Interviewer: A loop tryptophan stands out at this site on a GNAT family acetyltransferase from Rhodobacterales, and a 71-residue minibinder is modelled against it.

The target sequence is MLDHHRRQIAFRVIHDTDRAFLRQVYAATREWEFTLTVWPEDEKRDFLQRQFEAQDLHYARAFPGAVRRIITLDGTDIGRLYIDRRDEVLHIIELSLLPAWQRRGIGTDILRSLLNEAHGGKVPVRLKVERTSPALRLYQRHGFRQTGSEGHHLSLEWRPDTRPREL

The starting binder is GIDAEAFLRRAKRVHASEDEDAVQAYKAYIDEQIDKHLADPNGSLRDRVLLKLAFLTLQEAIIVLQAKKDQ

Predicted structure:
Amino acid sequence: MLDHHRRQIAFRVIHDTDRAFLRQVYAATREWEFTLTVWPEDEKRDFLQRQFEAQDLHYARAFPGAVRRIITLDGTDIGRLYIDRRDEVLHIIELSLLPAWQRRGIGTDILRSLLNEAHGGKVPVRLKVERTSPALRLYQRHGFRQTGSEGHHLSLEWRPDTRPREL
Amino acid sequence: GIDAEAFLRRAKRVHASEDEDAVQAYKAYIDEQIDKHLADPNGSLRDRVLLKLAFLTLQEAIIVLQAKKDQ
């Protein structure tokens, strides 16, 4: 449980009935992109649904042991967090909030909590981020470094006790 | 600049073909275009988003085709 400006951030277990909410989180964070081109509404809806299903399938194959949670604020469902804790690394697979809850420091507080956990566990944190994502600066400010790129995604890593070696 | 809508239209056609070789080849081309456009300081937000939608279209195709092969 995290205290965020006198509000309680928590993480709850995902049930089968939450799939519609998870789809909503995915779709809502991408909806603005469709204002830049003309898409019939049913084509847009079908595209976003297929993209969510493909992402879900990919995550299940790539991270079969991942812990998946719904992010809540004072009991209200506001986003999703998927992480994979391994002996030698913590992967942040997905950290996303509904648009109404973005840019309020919530994502920052969750990230800091995960970095504190990784520091105590002496493991690096790894994630992928879209090259154009505003979250890229957030990760870099917290000490993540780019370790690779694959198309539209960058691979980033944070290491406990990591310091720039070229001072 | 670039005709990013044409890239997206072709990505949709390639996706619909269910031809894994065509999907892989066009995804490699789109990845290259993303790298070039992101390196361009004059690149537009609209073009970046359209290229991203083309990328997502082709990524979905790969995931689905790979899943069919694993059955």
């Amino acid at each position: 449980m995290l205290d965020h400006h006198r509000r309680q951030i928590a993480f709850r277990v995902i049930h089968d009935t939450d799939r519609a909410f998870l789809r909503q989180v995915y779709a809502a964070t991408r909806e603005w992109e469709f204002t830049l081109t003309v898409w019939p509404e049913d084509e847009k809806r079908d595209f976003l649904q297929r993209q969510f299903e493909a992402q879900d399938l990919h995550y299940a194959r790539a991270f079969p042991g991942a812990v998946r949670r719904i992010i809540t604020l004072d009991g209200t469902d506001i986003g999703r967090l998927y992480i994979d804790r391994r002996d030698e690394v913590l992967h942040i697979i997905e950290l996303s909030l509904l648009p109404a809850w973005q840019r309020r420091g919530i994502g920052t507080d969750i990230l800091r909590s995960l970095l504190n956990e990784a520091h105590g566990g002496k493991v690096p944190v790894r994630l992928k981020v879209e090259r154009t994502s505003p979250a890229l600066r957030l990760y870099q400010r917290h000490g993540f470094r780019q370790t690779g790129s694959e198309g539209h995604h960058l691979s980033l890593e944070w290491r406990p006790d990591t310091r720039p070696r070229e001072l | 600049g670039i005709d990013a809508e044409a890239f997206l239209r072709r990505a949709k056609r390639v996706h619909a073909s269910e031809d894994e070789d065509a999907v892989q080849a066009y995804k490699a081309y789109i990845d290259e275009q993303i790298d070039k456009h992101l390196a361009d300081p004059n690149g537009s937000l609209r073009d970046r988003v359209l290229l991203k939608l083309a990328f997502l279209t082709l990524q979905e195709a790969i995931i689905v085709l790979q899943a069919k092969k694993d059955q």

How do they meet?

Designer: Every structure and outcome here is a computed prediction, with no assay behind it. Binder helix 1 leans on that tryptophan, W39, while helix 2 reaches target R131 and G151, and helix 3 supplies most of the interface. Each round edits the reference, meaning the best design so far.

Interviewer: What happens with A67→M in the binder?

Designer: A67, in helix 3, only grazes target L57 and R61. The modelled interaction gets weaker, so alanine stays. Methionine finds no lasting partner, and contacts elsewhere with target G151, E33 and H153 drop away. The longer side chain may shift how the binder sits.

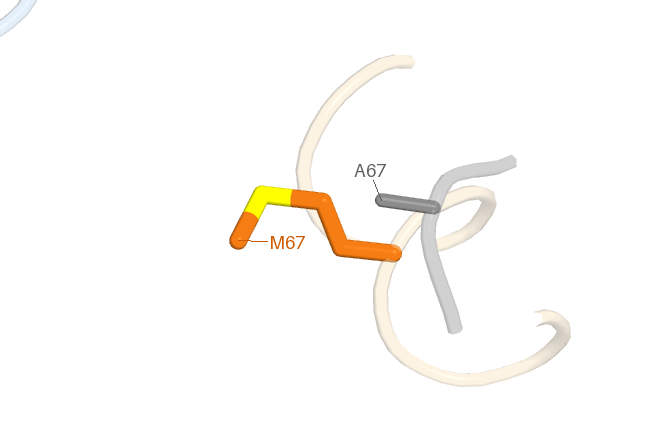
A67→M with the old binder laid onto the new pose, the old side chain gray and the new orange; target residues, blue in close-ups, are too distant to appear. Dashes in these pictures mark polar contacts in a single prediction; a bond that most other predictions lack is treated as absent in the text.

Interviewer: And K12→P, in helix 1?

Designer: Binder K12 rests against target W39. The modelled interaction becomes far weaker, and the edit is dropped. Proline makes no steady target contact. It also lacks the backbone hydrogen that helical bonding needs, so it probably disrupts helix 1.

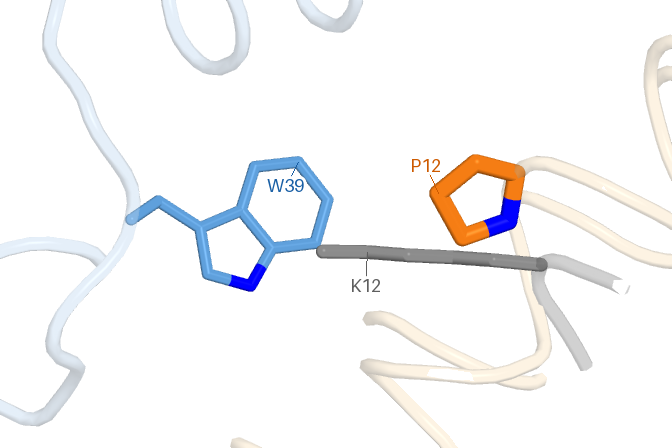
K12→P, shown with target W39.

Interviewer: What about K12→I at the same spot?

Designer: This again replaces the lysine lying on target W39. The modelled interaction is about the same, and K12 stays. Isoleucine has no steady partner either, and binder L50 loses target T37. Since the lysine contact seems dispensable, proline's cost more likely comes from the backbone.

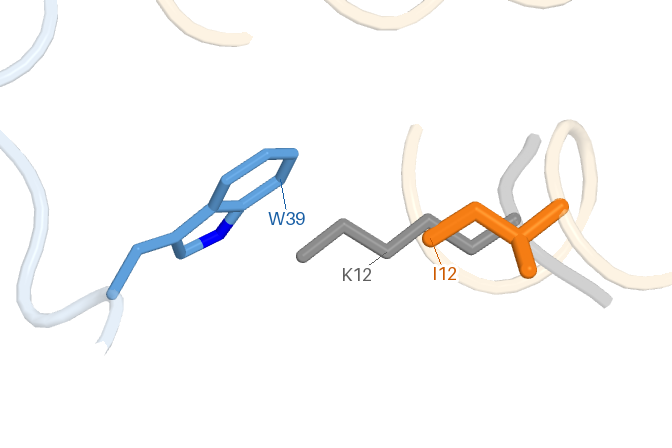
K12→I, shown with target W39.

Interviewer: How does V49→Y fare?

Designer: Binder V49, in helix 3, sits against target W32, E33 and L36. Modelled strength hardly moves, so valine remains. Tyrosine keeps W32 and L36 but not E33, and binder F55 loses target H153. There seems to be room for a ring, but no reward for it.

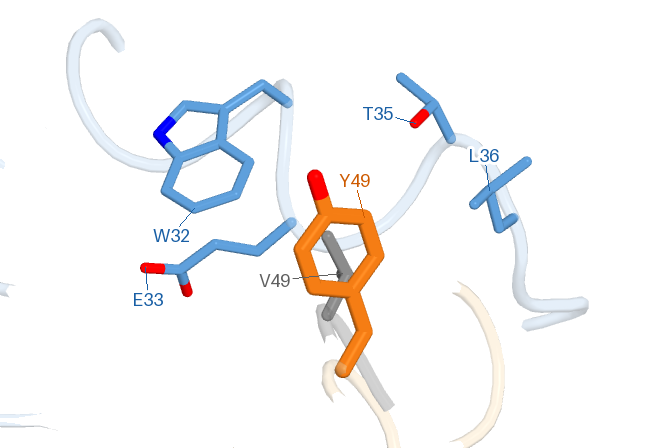
V49→Y, with target W32, E33, T35 and L36.

Interviewer: What does E60→P do?

Designer: In helix 3, binder E60 lies against target R50 and A54, forming a salt bridge to R50 and a hydrogen bond to Q51. The edit weakens the modelled interaction and is discarded. Proline touches the same residues but makes neither polar link, while contacts elsewhere come and go. Lost polar pairing, a strained helix or both could be responsible.

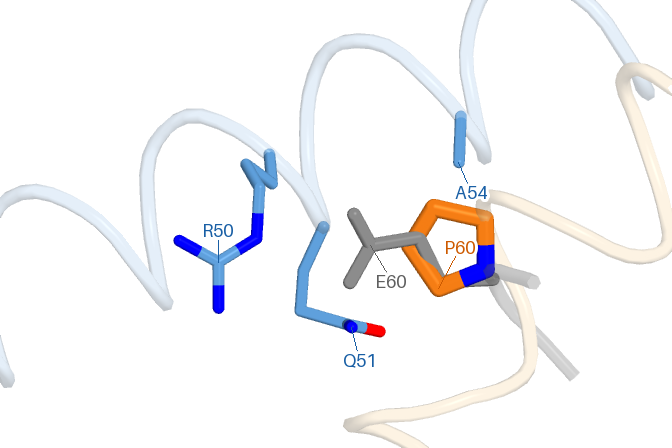
E60→P, with target R50, Q51 and A54.

Interviewer: And its neighbour, Q59→H?

Designer: Binder Q59 just brushes target H153. The modelled interaction holds level, and the reference stands. Histidine has no lasting contact. In helix 2, binder K27 gains a salt bridge to target E150 and binder I34 meets G151, without evident benefit.

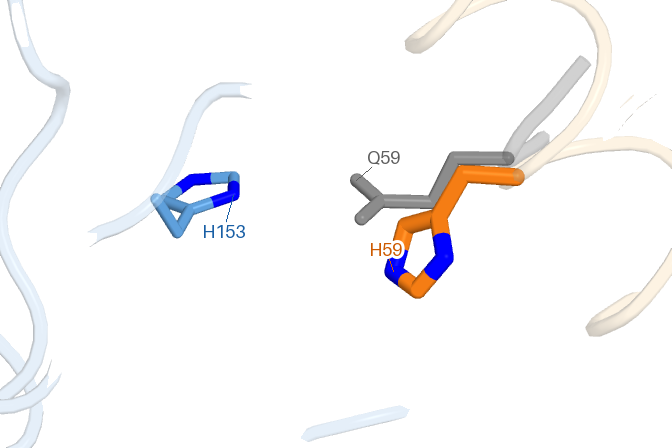
Q59→H, shown with target H153.

Interviewer: What comes of E5→L?

Designer: Binder E5, in helix 1, makes only glancing contact with target T37. There is no real change in the modelled interaction, so E5 stays. Leucine settles on nothing in the target, suggesting a peripheral position.

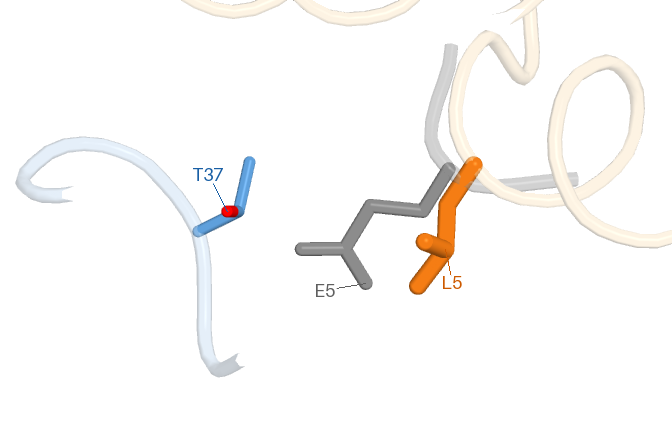
E5→L, shown with target T37.

Interviewer: How about R48→H?

Designer: Binder R48, in helix 3, skims target T132. The modelled interaction gets stronger, and this design becomes the reference. Histidine nestles against T132, perhaps because a compact ring fits that loop more readily than a long, flexible arginine. The bridge from binder K27 to target E150 also appears, but it brings no gain with Q59→H, so it is unlikely to be the whole explanation.

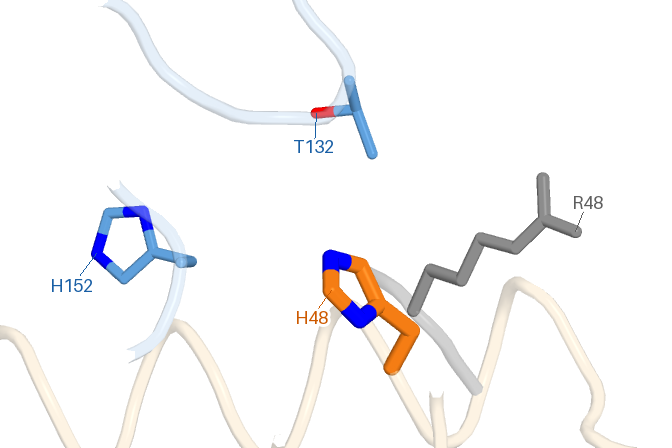
R48→H, with target T132 and H152.

Interviewer: With H48 in place, what does L53→F do?

Designer: Binder L53, in helix 3, now touches target F34, W39 and F47. The edit strengthens the modelled interaction and is carried forward. Phenylalanine keeps those partners and adds target E33. Binder L56 also reaches F47, though binder L8 leaves W39. A broad, flat ring probably fills this aromatic cluster more fully than leucine does.

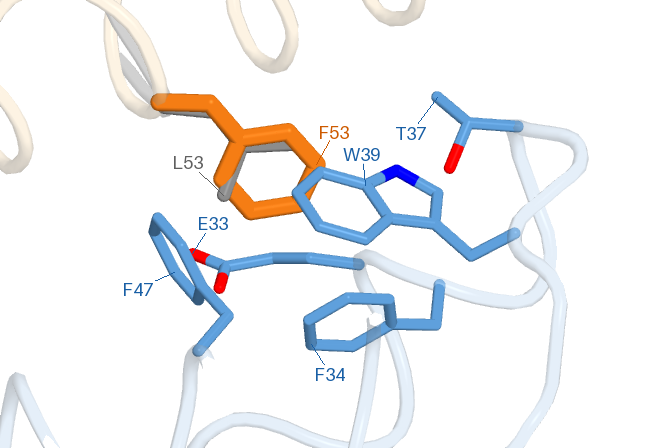
L53→F, with target E33, F34, T37, W39 and F47.

Interviewer: And L56→D, a turn along the helix?

Designer: Binder L56 lies against target R30 and F47, with a backbone hydrogen bond to Q51. The modelled interaction comes out stronger, so D56 joins the reference. Aspartate keeps the backbone bond, forms a salt bridge with R30 and hydrogen-bonds to target H152. A carboxylate plausibly suits these polar neighbours, whose bonding needs leucine cannot meet. Other shifts may contribute: binder D31 bonds to the backbone of target G151 and binder F55 meets E150, while binder I34 and K52 lose H152 and T132, respectively.

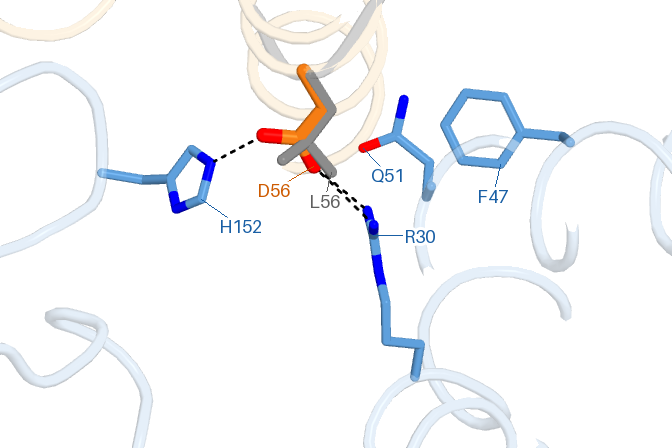
L56→D, with target R30, F47, Q51 and H152.

Interviewer: What about Q24→K, in helix 2?

Designer: Binder Q24 has no regular partner on the target. The modelled interaction is essentially unchanged, and the edit is left behind. Lysine finds no partner either, so the added charge is probably too remote to matter.

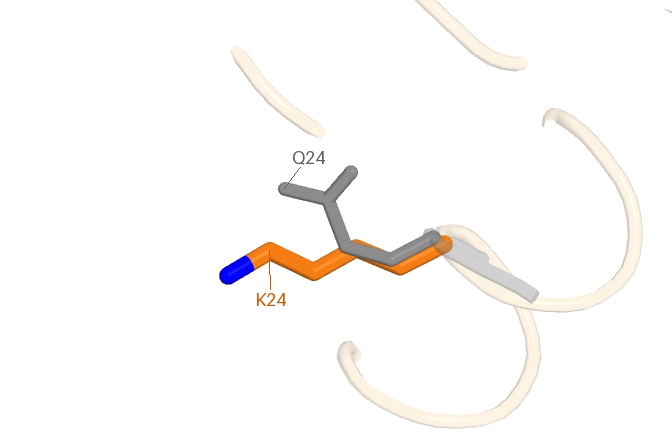
Q24→K, with no target residue near enough to draw.

Interviewer: How does the round with D35→L go?

Designer: Binder D35, in helix 2, pairs with target R131 in the starting design but has no steady contact in the current reference. Modelled strength stays about level, and aspartate is retained. Leucine lies against target R131, G151 and H152, and binder D31 shifts its hydrogen bonding to H152. However, binder K27 loses its bridge to E150 and binder I34 leaves G151, so gains and losses may cancel.

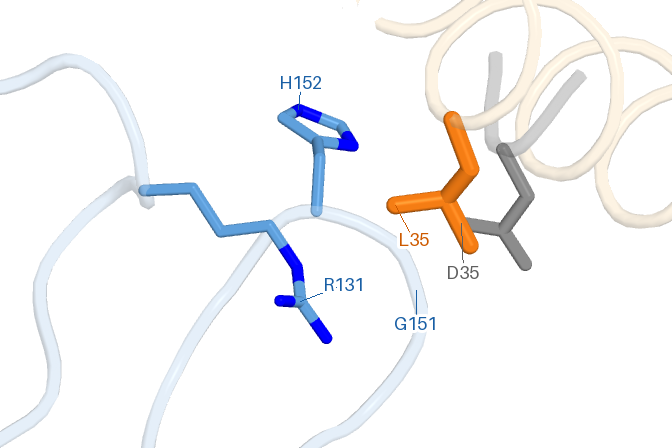
D35→L, with target R131, G151 and H152.

Interviewer: And L38→Y, in the same helix?

Designer: Binder L38 leans on target R131. The modelled interaction is much as before, so leucine stays. Tyrosine leans on the same arginine, and its ring and hydroxyl apparently add little.

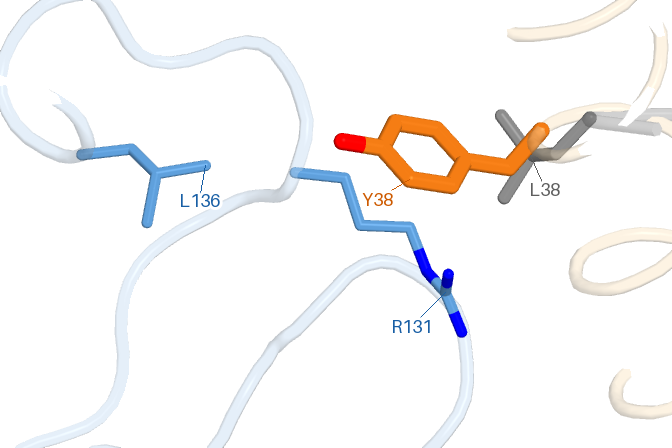
L38→Y, with target R131 and L136.

Interviewer: What happens with R46→K?

Designer: Binder R46, early in helix 3, touches target L36 and hydrogen-bonds to its backbone. The edit leaves the modelled interaction about where it is and is not kept. Lysine only grazes L36, which suggests that the hydrogen bond carries little weight.

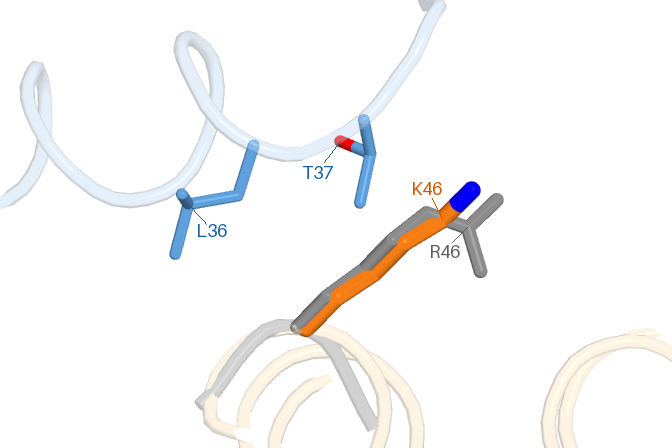
R46→K, with target L36 and T37.

Interviewer: And the opposite exchange, K52→R?

Designer: Binder K52, in helix 3, forms salt bridges with target E33 and E130, rests on E33 and H152, and sits near the positive R30. No clear difference emerges in the modelled interaction, and lysine remains. Arginine preserves the bridges and the H152 contact, with R30 still close. The positive charge seems to matter more than the shape that carries it.

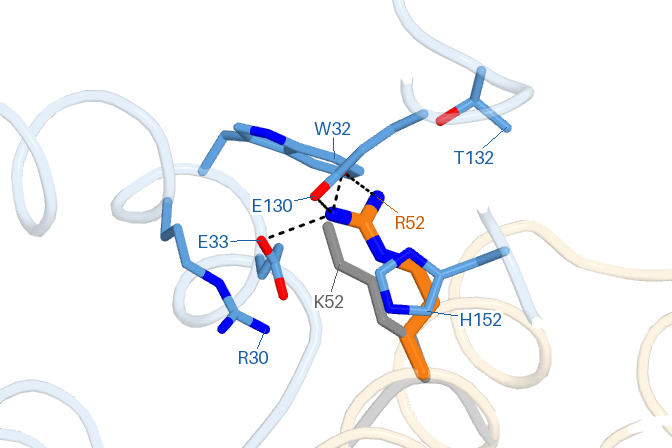
K52→R, with target R30, W32, E33, E130, T132 and H152.

Interviewer: What does R46→Y give?

Designer: It removes the binder arginine that touches target L36 and bonds to its backbone. The modelled interaction is comparable, so the reference stands. Tyrosine settles on target T37 while binder L50 loses that residue, which looks like an even trade.

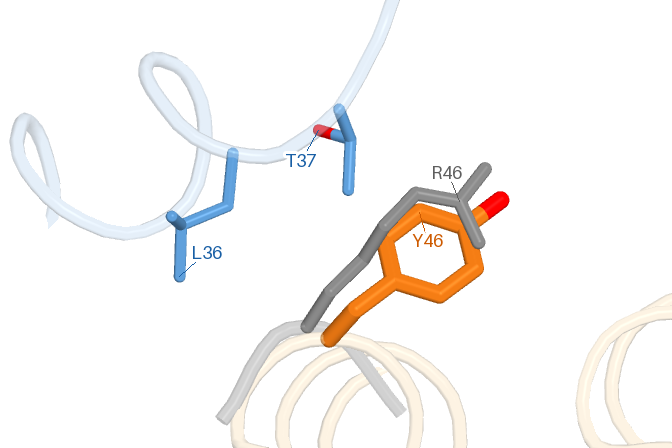
R46→Y, with target L36 and T37.

Interviewer: Which design is best overall?

Designer: The one carrying R48→H/L53→F/L56→D. Its modelled interaction is far stronger than the starting design's, and its interface is predicted with confidence.

Its sequence is GIDAEAFLRRAKRVHASEDEDAVQAYKAYIDEQIDKHLADPNGSLRDHVLLKFAFDTLQEAIIVLQAKKDQ

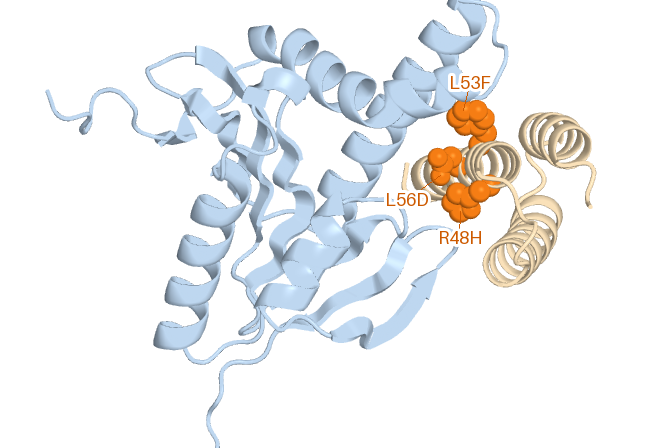
The final complex, with the target pale blue, the binder pale orange and the side chains that differ from the start as orange spheres.

Interviewer: So what does this target want from a binder?

Designer: The predictions favor an intact helix 3 whose side chains match each patch they face. That means histidine at binder position 48 against target T132, an aromatic ring at 53 among target F34, W39 and F47, and a short acid at 56 beside target R30 and H152. They also favor keeping E60, which pairs with target R50 and Q51, and accept either lysine or arginine at 52 facing target E33 and E130.

Around that centre, the best model keeps hydrophobic binder residues: L45 and V49 on target W32 and L36, and I63 on target A54, L57 and H58. Binder K27 and D70 form salt bridges with target E150 and R61, respectively. Of these supporting positions, only 49 is edited, so the needs of the others are inferred from contacts alone.

The predictions disfavor proline at helical positions 12 and 60, and methionine in place of the small A67. They are largely indifferent to the edits tried at binder positions 5, 24, 35, 38, 46, 49 and 59, even where new contacts appear. What they favor is a closer match of shape and charge along helix 3.